Nanobody mutants against an anti-sigma factor antagonist

The target is an anti-sigma factor antagonist from Micromonosporaceae.

Target sequence: MTDHSLTVTTRAVGERVAVLTVSGEIDRASREVLATAAADVLEQGRHRLVLDLTGLEFCDSSGLSLFVELHRRTLALAGGLRLGGARPLVATVILATSLDRLLRLHPTADAAVDAALRDD

Starting nanobody, the first reference, numbered sequentially along the chain: DVQLQASGGGSVQAGGSLRLSCVASQNPSNFYFMGWYRQVPGSQRERVALIGVGFIDYAGSVEGRFTISRDNAKNSIYLQMNNLKPEDSAVYYCRAGTDSDYWGQGTQVTVSS

Modelled complex:
């Protein structure tokens, strides 16, 4: 059994945005690292989440489920979820499952942050 | 806002070729991807080919026959369609997304046996 690690760091942008920088691999064993970091920033009142996925190497169905959950949770809090810098492997899985209709993909985390700051 | 204009559709015999063009009102690199979808009446739009930063994706039914390309200086993407088959007949739509989904007007492709 190969262990895969996931690192998530957070930073605040303005009053309402949090950027979660994700590195490594998301699977059933590691997804809780992201879920906990996201829950913490949501509890702090930052309901516009940007996931910086430039360091995300792999994401299975449990990770996609978490993205959908965060999308729905942030909308319920009058915020939103945006994904920046997804690598081709991750983007391909999102497109193959038709989740691109829910998940907002941006070329870079900076583009996603700029869009999150302009949300009404 | 973003405007997309698709062109290049038409009628062709099976085995023939067509080239679709889509001109965007802004730089294609501002979007995660641009690409082509197609639809026959009564069906959902299906993915045909997408091009983004560092990736190109083709539906299995067109791989090897269709080639997508991008010219950022002209704000355009293209779909070269070779060895066309009757089942390729559809309205082809250009898309740019996915932050705010933008769709062009369709262009009809008709392939006769």
């Amino acid at each position: 059994m190969t262990d895969h690690s996931l690192t998530v760091t957070t930073r605040a942008v303005g009053e309402r945005v949090a950027v979660l920088t994700v590195s490594g691999e998301i699977d059933r064993a590691s997804r809780e690292v992201l879920a906990t970091a996201a829950a913490d920033v949501l509890e702090q009142g930052r309901h516009r989440l940007v996931l910086d996925l430039t360091g995300l190497e792999f994401c299975d169905s449990s990770g996609l489920s978490l993205f959908v959950e965060l999308h729905r949770r942030t909308l319920a809090l009058a915020g939103g979820l945006r994904l920046g810098g997804a690598r081709p492997l991750v983007a391909t899985v999102i497109l193959a499952t038709s989740l691109d209709r829910l998940l907002r993909l941006h070329p870079t985390a900076d583009a996603a942050v700029d869009a999150a700051l302009r949300d009404d | 806002d973003v405007q997309l204009q698709a062109s290049g559709g038409g009628s062709v015999q099976a085995g023939g070729s067509l080239r679709l063009s889509c001109v965007a009102s802004q730089n294609p690199s501002n979007f995660y991807f641009m690409g082509w979808y197609r639809q026959v009446p009564g069906s959902q739009r299906e993915r045909v080919a997408l091009i983004g930063v560092g990736f190109i994706d083709y539906a299995g039914s067109v791989e090897g026959r269709f080639t997508i390309s991008r010219d950022n200086a002209k704000n355009s993407i293209y779909l070269q369609m070779n060895n066309l088959k009757p089942e390729d007949s559809a309205v082809y739509y250009c898309r740019a997304g996915t932050d705010s989904d933008y769709w062009g007007q369709g262009t009809q492709v008709t392939v006769s046996s």

Every structure, contact and binding effect described here is a reasonable guess from a structure prediction model; none of it was measured.

1. Tag the R95→K mutant with one of: better, worse, tie.

Result: Worse, as predicted, so the reference stays. R95 sits in the binder's CDR3, where it forms a salt bridge with D100, a helix residue of the target. Lysine is also positive, yet the model can't place the mutant with confidence. Charge alone is probably not enough here; the larger, flatter head group of arginine may matter too.

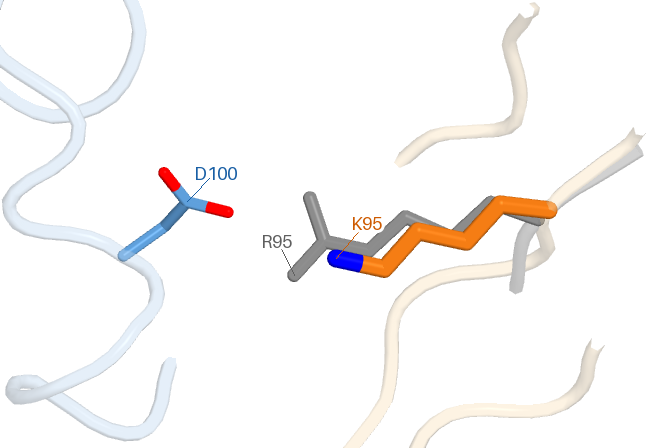
Close-up of R95→K, with the old side chain in gray, the new one in orange and target residue D100 in blue. Each close-up shows one of several predicted models, with close polar atoms joined by dashes; the discussion ignores those that don't recur across predictions.

2. Is binding better after V53→P, or not?

Result: Not. It's predicted to be worse, and the reference is kept. V53 lies in the binder's CDR2 and has no steady contact with the target, so no lost contact accounts for the drop. The mutant has no reliable predicted pose. One possible reason is proline's rigidity, which may not suit this loop.

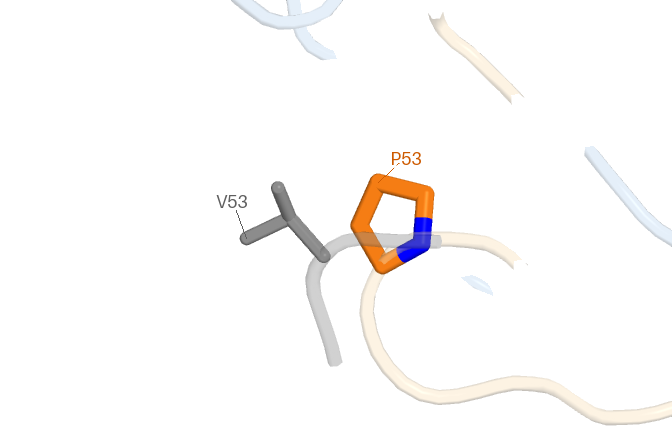
Close-up of V53→P in CDR2, with no target residue close enough to be drawn.

3. If we swap in the F31→H + G54→D + R95→K mutant, does the binder hold onto the target any differently?

Result: Yes, it is predicted to lose hold, and by a large margin. The reference doesn't change. Before the swaps, F31 in CDR1 only grazes the target's P107, G54 in CDR2 only grazes its P88, and R95 holds the salt bridge with its D100. Afterwards the model offers no trustworthy placement. R95→K was already unfavorable alone, so it may contribute, but the shares of the other two swaps can't be separated.

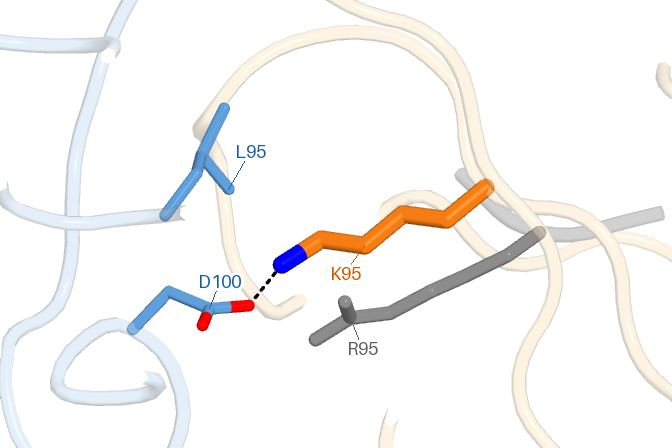
Close-up of the R95→K swap from this mutant, with target residues L95 and D100.

4. Any binding penalty from Y32→K + D99→E?

Result: Yes, a large predicted penalty, and the reference stands. In CDR1, Y32 lies against A86, A91, L105 and H106 of the target and hydrogen-bonds to the backbone of A86. In CDR3, D99 pairs with the target's R82 and rests on H106. The mutant's pose is too uncertain to show what replaces these contacts. Lysine brings a charge and no ring to a largely nonpolar patch, while glutamate keeps the negative charge on a longer side chain. Either could be at fault.

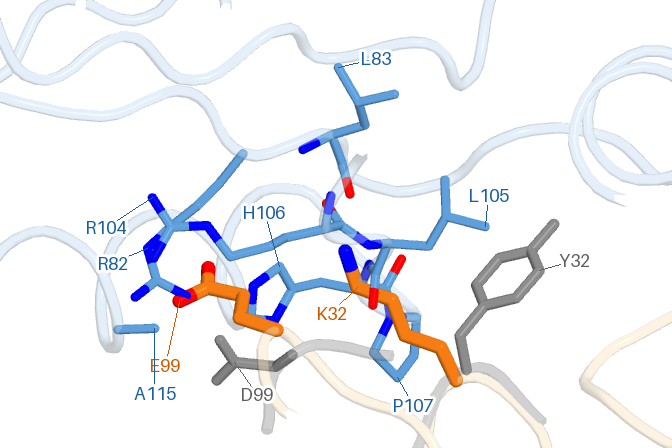
Close-up of Y32→K and D99→E, laid onto the earlier design's pose, near target residues R82, L83, R104, L105, H106, P107 and A115.

5. Comment on whether Y32→Q favors or disfavors binding to the target.

Result: It is predicted to disfavor binding strongly, so the reference is unchanged. This swap tests position 32 by itself. The tyrosine's packing on the target's A86, A91, L105 and H106, and its hydrogen bond to the backbone of A86, are no longer confidently modelled. Glutamine is polar and could still hydrogen-bond, but it has no aromatic ring, which suggests that the ring is the part this patch needs.

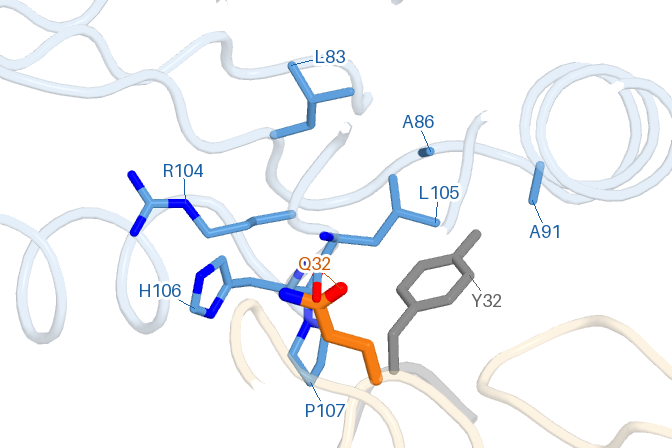
Close-up of Y32→Q, laid onto the earlier design's pose, near target residues L83, A86, A91, R104, L105, H106 and P107.

6. Tag the D99→T mutant: better, worse or tie?

Result: Worse, and by a wide margin in the prediction. The reference remains. D99 in CDR3 makes a salt bridge with R82, on a strand of the target, and packs against neighboring H106. Threonine is uncharged, so it can't form that salt bridge, and the model finds no dependable pose for the mutant. Losing the negative charge is the likeliest cause.

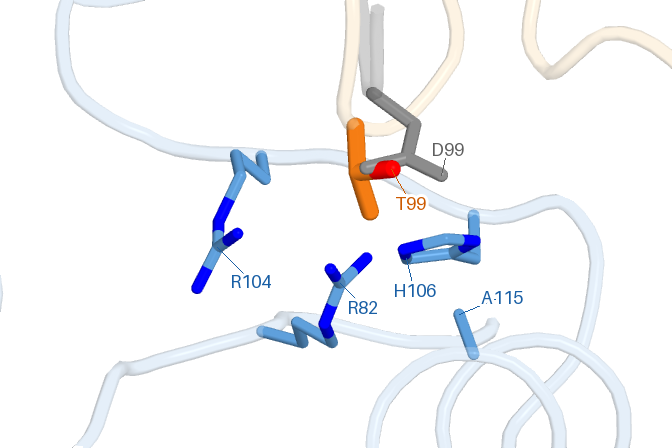
Close-up of D99→T, laid onto the earlier design's pose, near target residues R82, R104, H106 and A115.

7. Is binding better after N30→Q + F55→Y + R95→K, or not?

Result: Not. It's predicted to be far worse, and the reference carries on. N30 in CDR1 has only a glancing contact with the target's P107. F55 in CDR2 packs on P88 and L95, and R95 in CDR3 bridges to D100. None of these contacts can be followed into the mutant, whose pose is unreliable. R95→K is unfavorable on its own, but this result doesn't show whether the tyrosine's added hydroxyl, near nonpolar P88 and L95, also hurts.

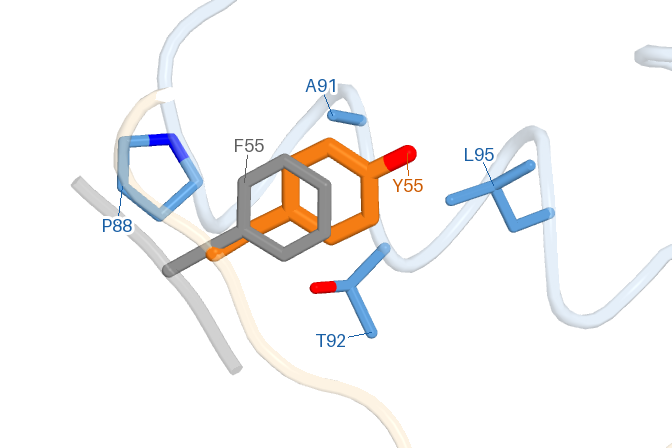
Close-up of the F55→Y swap from this mutant, with target residues P88, A91, T92 and L95.

8. If we swap in the Y32→W + T98→G mutant, does the binder hold onto the target any differently?

Result: Yes, it is predicted to hold on far better, and this mutant becomes the reference. W32 gives up the tyrosine's contacts with A86 but keeps A91, L105 and H106 of the target and adds I94 and L95. At position 98, the threonine side chain's hydrogen bonds to the backbone of L103 and L105 give way to a backbone-to-backbone bond between G98 and L105. D99 gains a backbone bond to L105 and a hydrogen bond to H106, and V53 now packs on P107. The larger aromatic surface probably helps, but the two swaps came together and neither can take the credit alone.

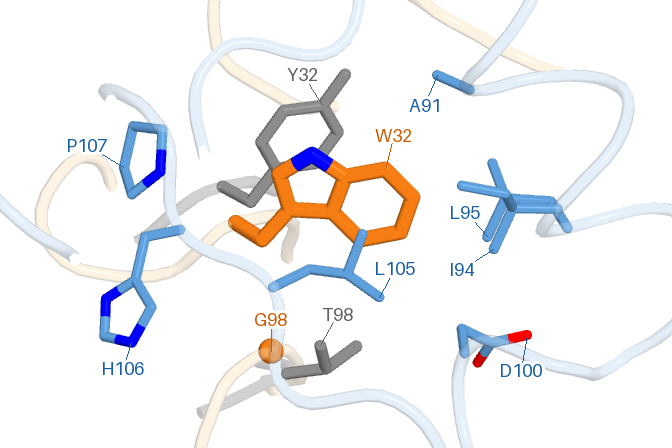
Close-up of Y32→W and T98→G, with target residues A91, I94, L95, D100, L105, H106 and P107.

9. Any binding penalty from W32→L?

Result: Yes, a large one is predicted, and the reference keeps its tryptophan. W32 spans five target residues: A91, I94 and L95 on a helix, and L105 and H106 on a strand. Leucine is nonpolar too, but it is smaller and has no ring, and the mutant has no confident pose. Greasiness alone therefore seems insufficient at this position; size and aromaticity appear to count.

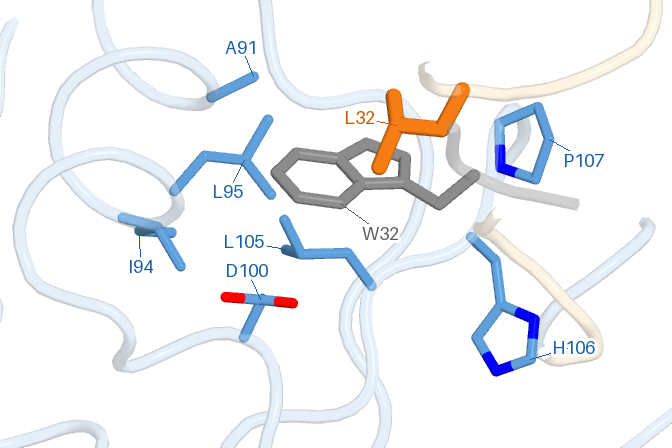
Close-up of W32→L, with target residues A91, I94, L95, D100, L105, H106 and P107.

10. Comment on whether L50→E favors or disfavors binding to the target.

Result: It is predicted to disfavor binding strongly, so the reference stays in place. L50 in CDR2 packs on the target's L95, and E50 still does. What changes nearby is D99, which loses its packing on R104 and its hydrogen bond to H106. The likely problem is a negative charge set against a nonpolar leucine, where the original leucine is a natural match.

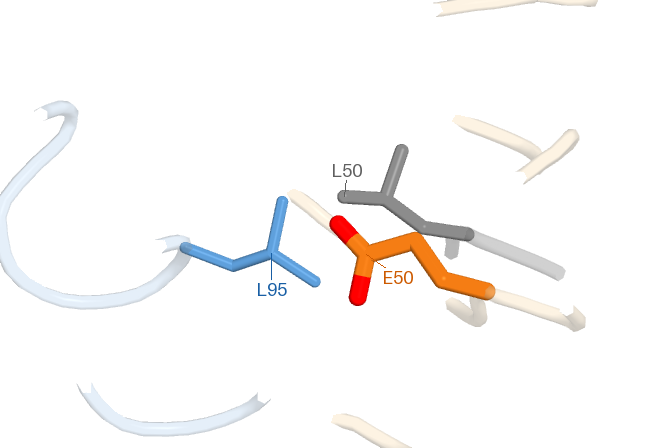
Close-up of L50→E, with target residue L95.

11. Tag the S29→M + F31→N + L50→F mutant with one of: better, worse, tie.

Result: Worse, by prediction, and the reference is retained. F50 packs on the target's L95 just as L50 does. In CDR1, S29 loses a faint contact with P107, while N31 brushes P107 much as F31 did. The clearest loss is the hydrogen bond between D99 and the target's H106. These small changes don't clearly explain the drop, and the three swaps can't be told apart.

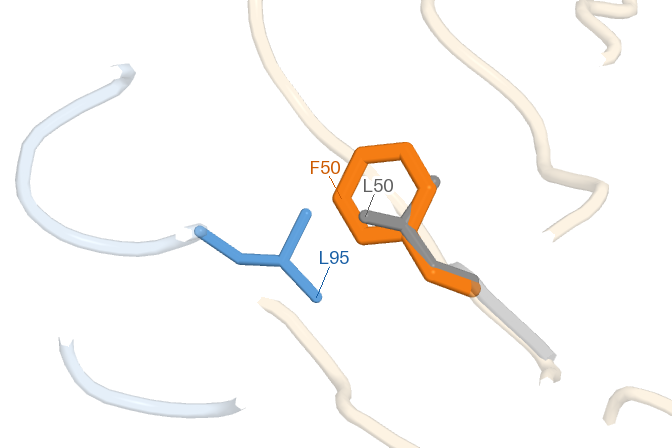
Close-up of the L50→F swap from this mutant, with target residue L95.

12. Is binding better after N30→S + D99→L, or not?

Result: Not. It's far worse in the prediction, and the reference holds. N30 makes only light contact with the target's P107. D99 does much more: a salt bridge with R82, packing on R104 and H106, a backbone bond to L105 and a hydrogen bond to H106. Leucine has no charge to offer R82, and the mutant can't be placed reliably. The loss of charge is the likelier cause, though N30→S was changed at the same time.

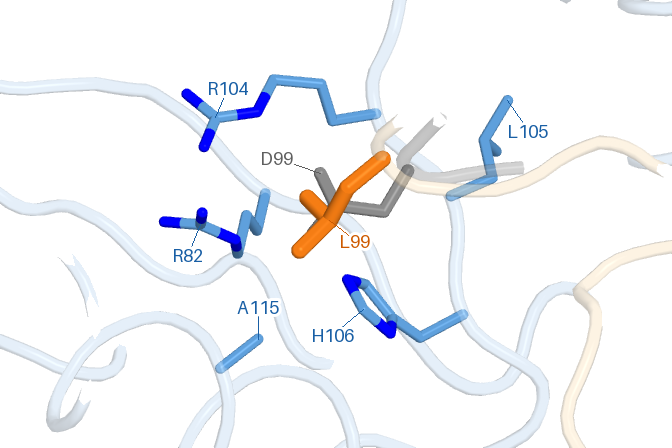
Close-up of the D99→L swap from this mutant, laid onto the earlier design's pose, near target residues R82, R104, L105, H106 and A115.

13. If we swap in the G98→Q mutant, does the binder hold onto the target any differently?

Result: Yes, it is predicted to lose hold badly, so the reference keeps its glycine. G98 in CDR3 meets the target through a backbone-to-backbone hydrogen bond with L105, and that bond can't be confirmed in the mutant, whose pose is uncertain. Glycine has no side chain, whereas glutamine has a long one, so crowding is a plausible reason.

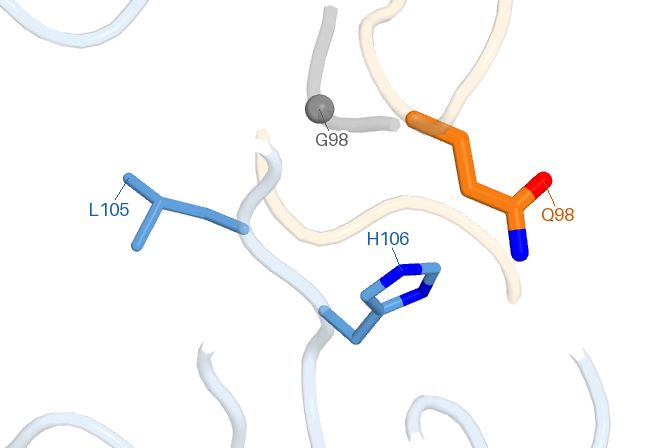
Close-up of G98→Q, with target residues L105 and H106.

14. Any binding penalty from F33→Y + D57→N + S100→R?

Result: None; it's a predicted bonus, and this mutant becomes the new reference. The contacts don't explain why. N57 in CDR2 now packs on the target's L95, which D57 only grazed. Against that, Y33 in CDR1 barely meets D100, where F33 packed on both L95 and D100. V53 loses P107, F55 loses P88, and R95 loses its salt bridge with D100. R100 in CDR3, like S100 before it, has no steady contact with the target. The gain belongs to the set, not to any one swap.

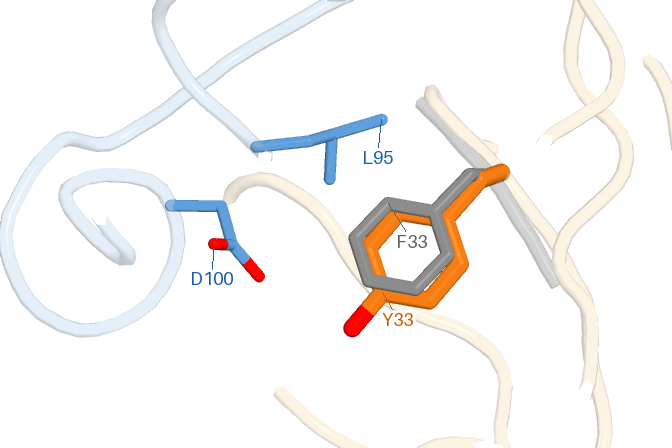
Close-up of the F33→Y swap from this mutant, with target residues L95 and D100.

15. Comment on whether G54→N favors or disfavors binding to the target.

Result: It is predicted to favor binding, and the mutant is taken forward as the reference. G54 in CDR2 only skims the target's P88. N54 packs on P88, and its side chain hydrogen-bonds to the backbone of A86, in a loop of the target. V53 also packs on P107 again. A small polar side chain that can hydrogen-bond seems to suit this spot, where glycine has no side chain to offer.

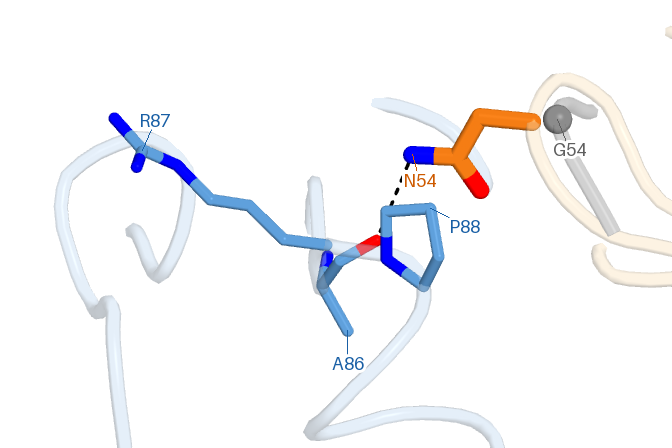
Close-up of G54→N, with target residues A86, R87 and P88.

16. Tag the S29→T + L50→R + N54→R mutant: better, worse or tie?

Result: Worse, with a large predicted drop, so the reference is untouched. S29 barely reaches the target's P107, L50 packs on L95, and N54 packs on P88 while bonding to the backbone of A86. None of this can be traced in the mutant, which lacks a confident pose. Two long, positively charged side chains replace a nonpolar one and a small polar one, a likely mismatch, though the swaps can't be judged separately.

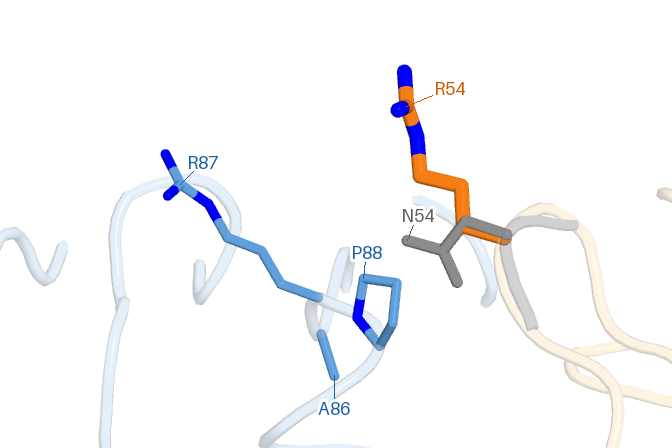
Close-up of the N54→R swap from this mutant, laid onto the earlier design's pose, near target residues A86, R87 and P88.

17. Is binding better after W32→K + V53→A + N57→Y, or not?

Result: Not. It's predicted to be far worse, and the reference stays. W32 covers A91, I94, L95, L105 and H106 of the target, V53 packs on P107, and N57 packs on L95. The mutant's pose is too doubtful to show which contacts survive. Putting a charged, ringless lysine in place of tryptophan is the likeliest cause, but the other two swaps may add to it.

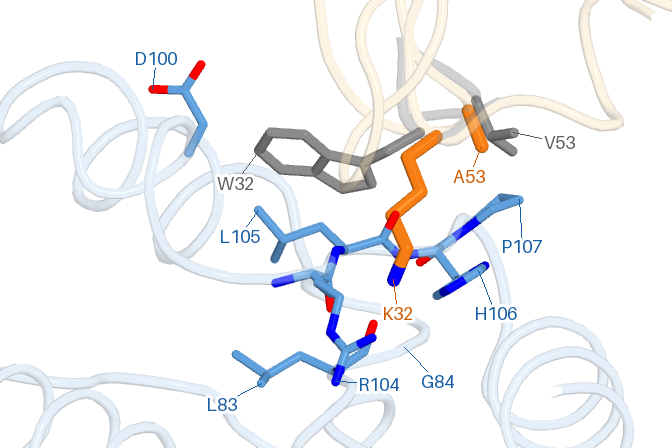
Close-up of the W32→K and V53→A swaps from this mutant, laid onto the earlier design's pose, near target residues L83, G84, D100, R104, L105, H106 and P107.

Which design is the overall best? It is the G54→N mutant, which also carries Y32→W, T98→G, F33→Y, D57→N and S100→R. It is predicted to bind far better than the starting nanobody.

Final sequence: DVQLQASGGGSVQAGGSLRLSCVASQNPSNFWYMGWYRQVPGSQRERVALIGVNFINYAGSVEGRFTISRDNAKNSIYLQMNNLKPEDSAVYYCRAGGDRDYWGQGTQVTVSS

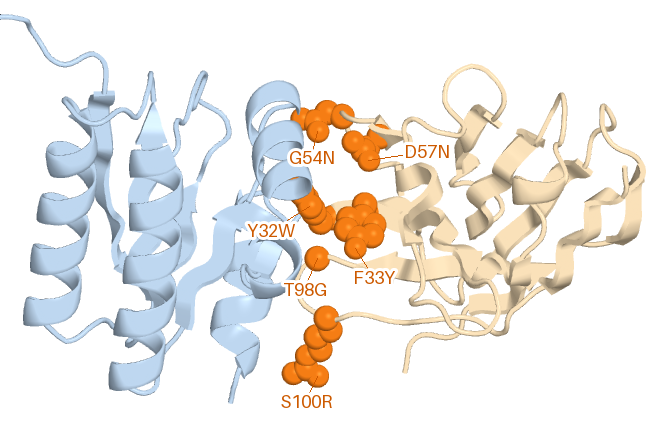
The whole final complex, with the target in pale blue, the binder in pale orange, and the side chains that differ from the start as orange spheres.

What does this target want from a binder? The predictions favor a large aromatic side chain at position 32, lying across the target's A91, I94, L95, L105 and H106. Tryptophan is in the best design; glutamine and leucine each fail alone, and lysine fails in both of its combinations.

At position 99, they favor aspartate, which pairs with the target's R82. Threonine does badly alone, and glutamate and leucine do badly alongside other swaps. At position 98, glycine is favored beside the tryptophan, with its backbone bonded to L105; glutamine there is a poor choice.

Facing the target's L95, position 50 is best left as leucine. Glutamate is unfavorable alone, and phenylalanine and arginine appear only in losing combinations. Asparagine suits position 54, where it reaches the backbone of A86 and packs on P88. Aspartate and arginine there were tried only in company, so the case against them is weaker. Phenylalanine at 55 and valine at 53 are also safer kept: proline at 53 is unfavorable alone, while tyrosine at 55 and alanine at 53 were tested only within groups.

Some questions stay open. Tyrosine at 33, asparagine at 57 and arginine at 100 helped as a set, for reasons the contacts don't show. R95→K is unfavorable in the starting design, yet the best design does without the salt bridge from R95 to D100, so that bridge seems dispensable there. Above all, the predictions advise against placing charge on the nonpolar patch around L95, and against giving up the negative charge that meets R82.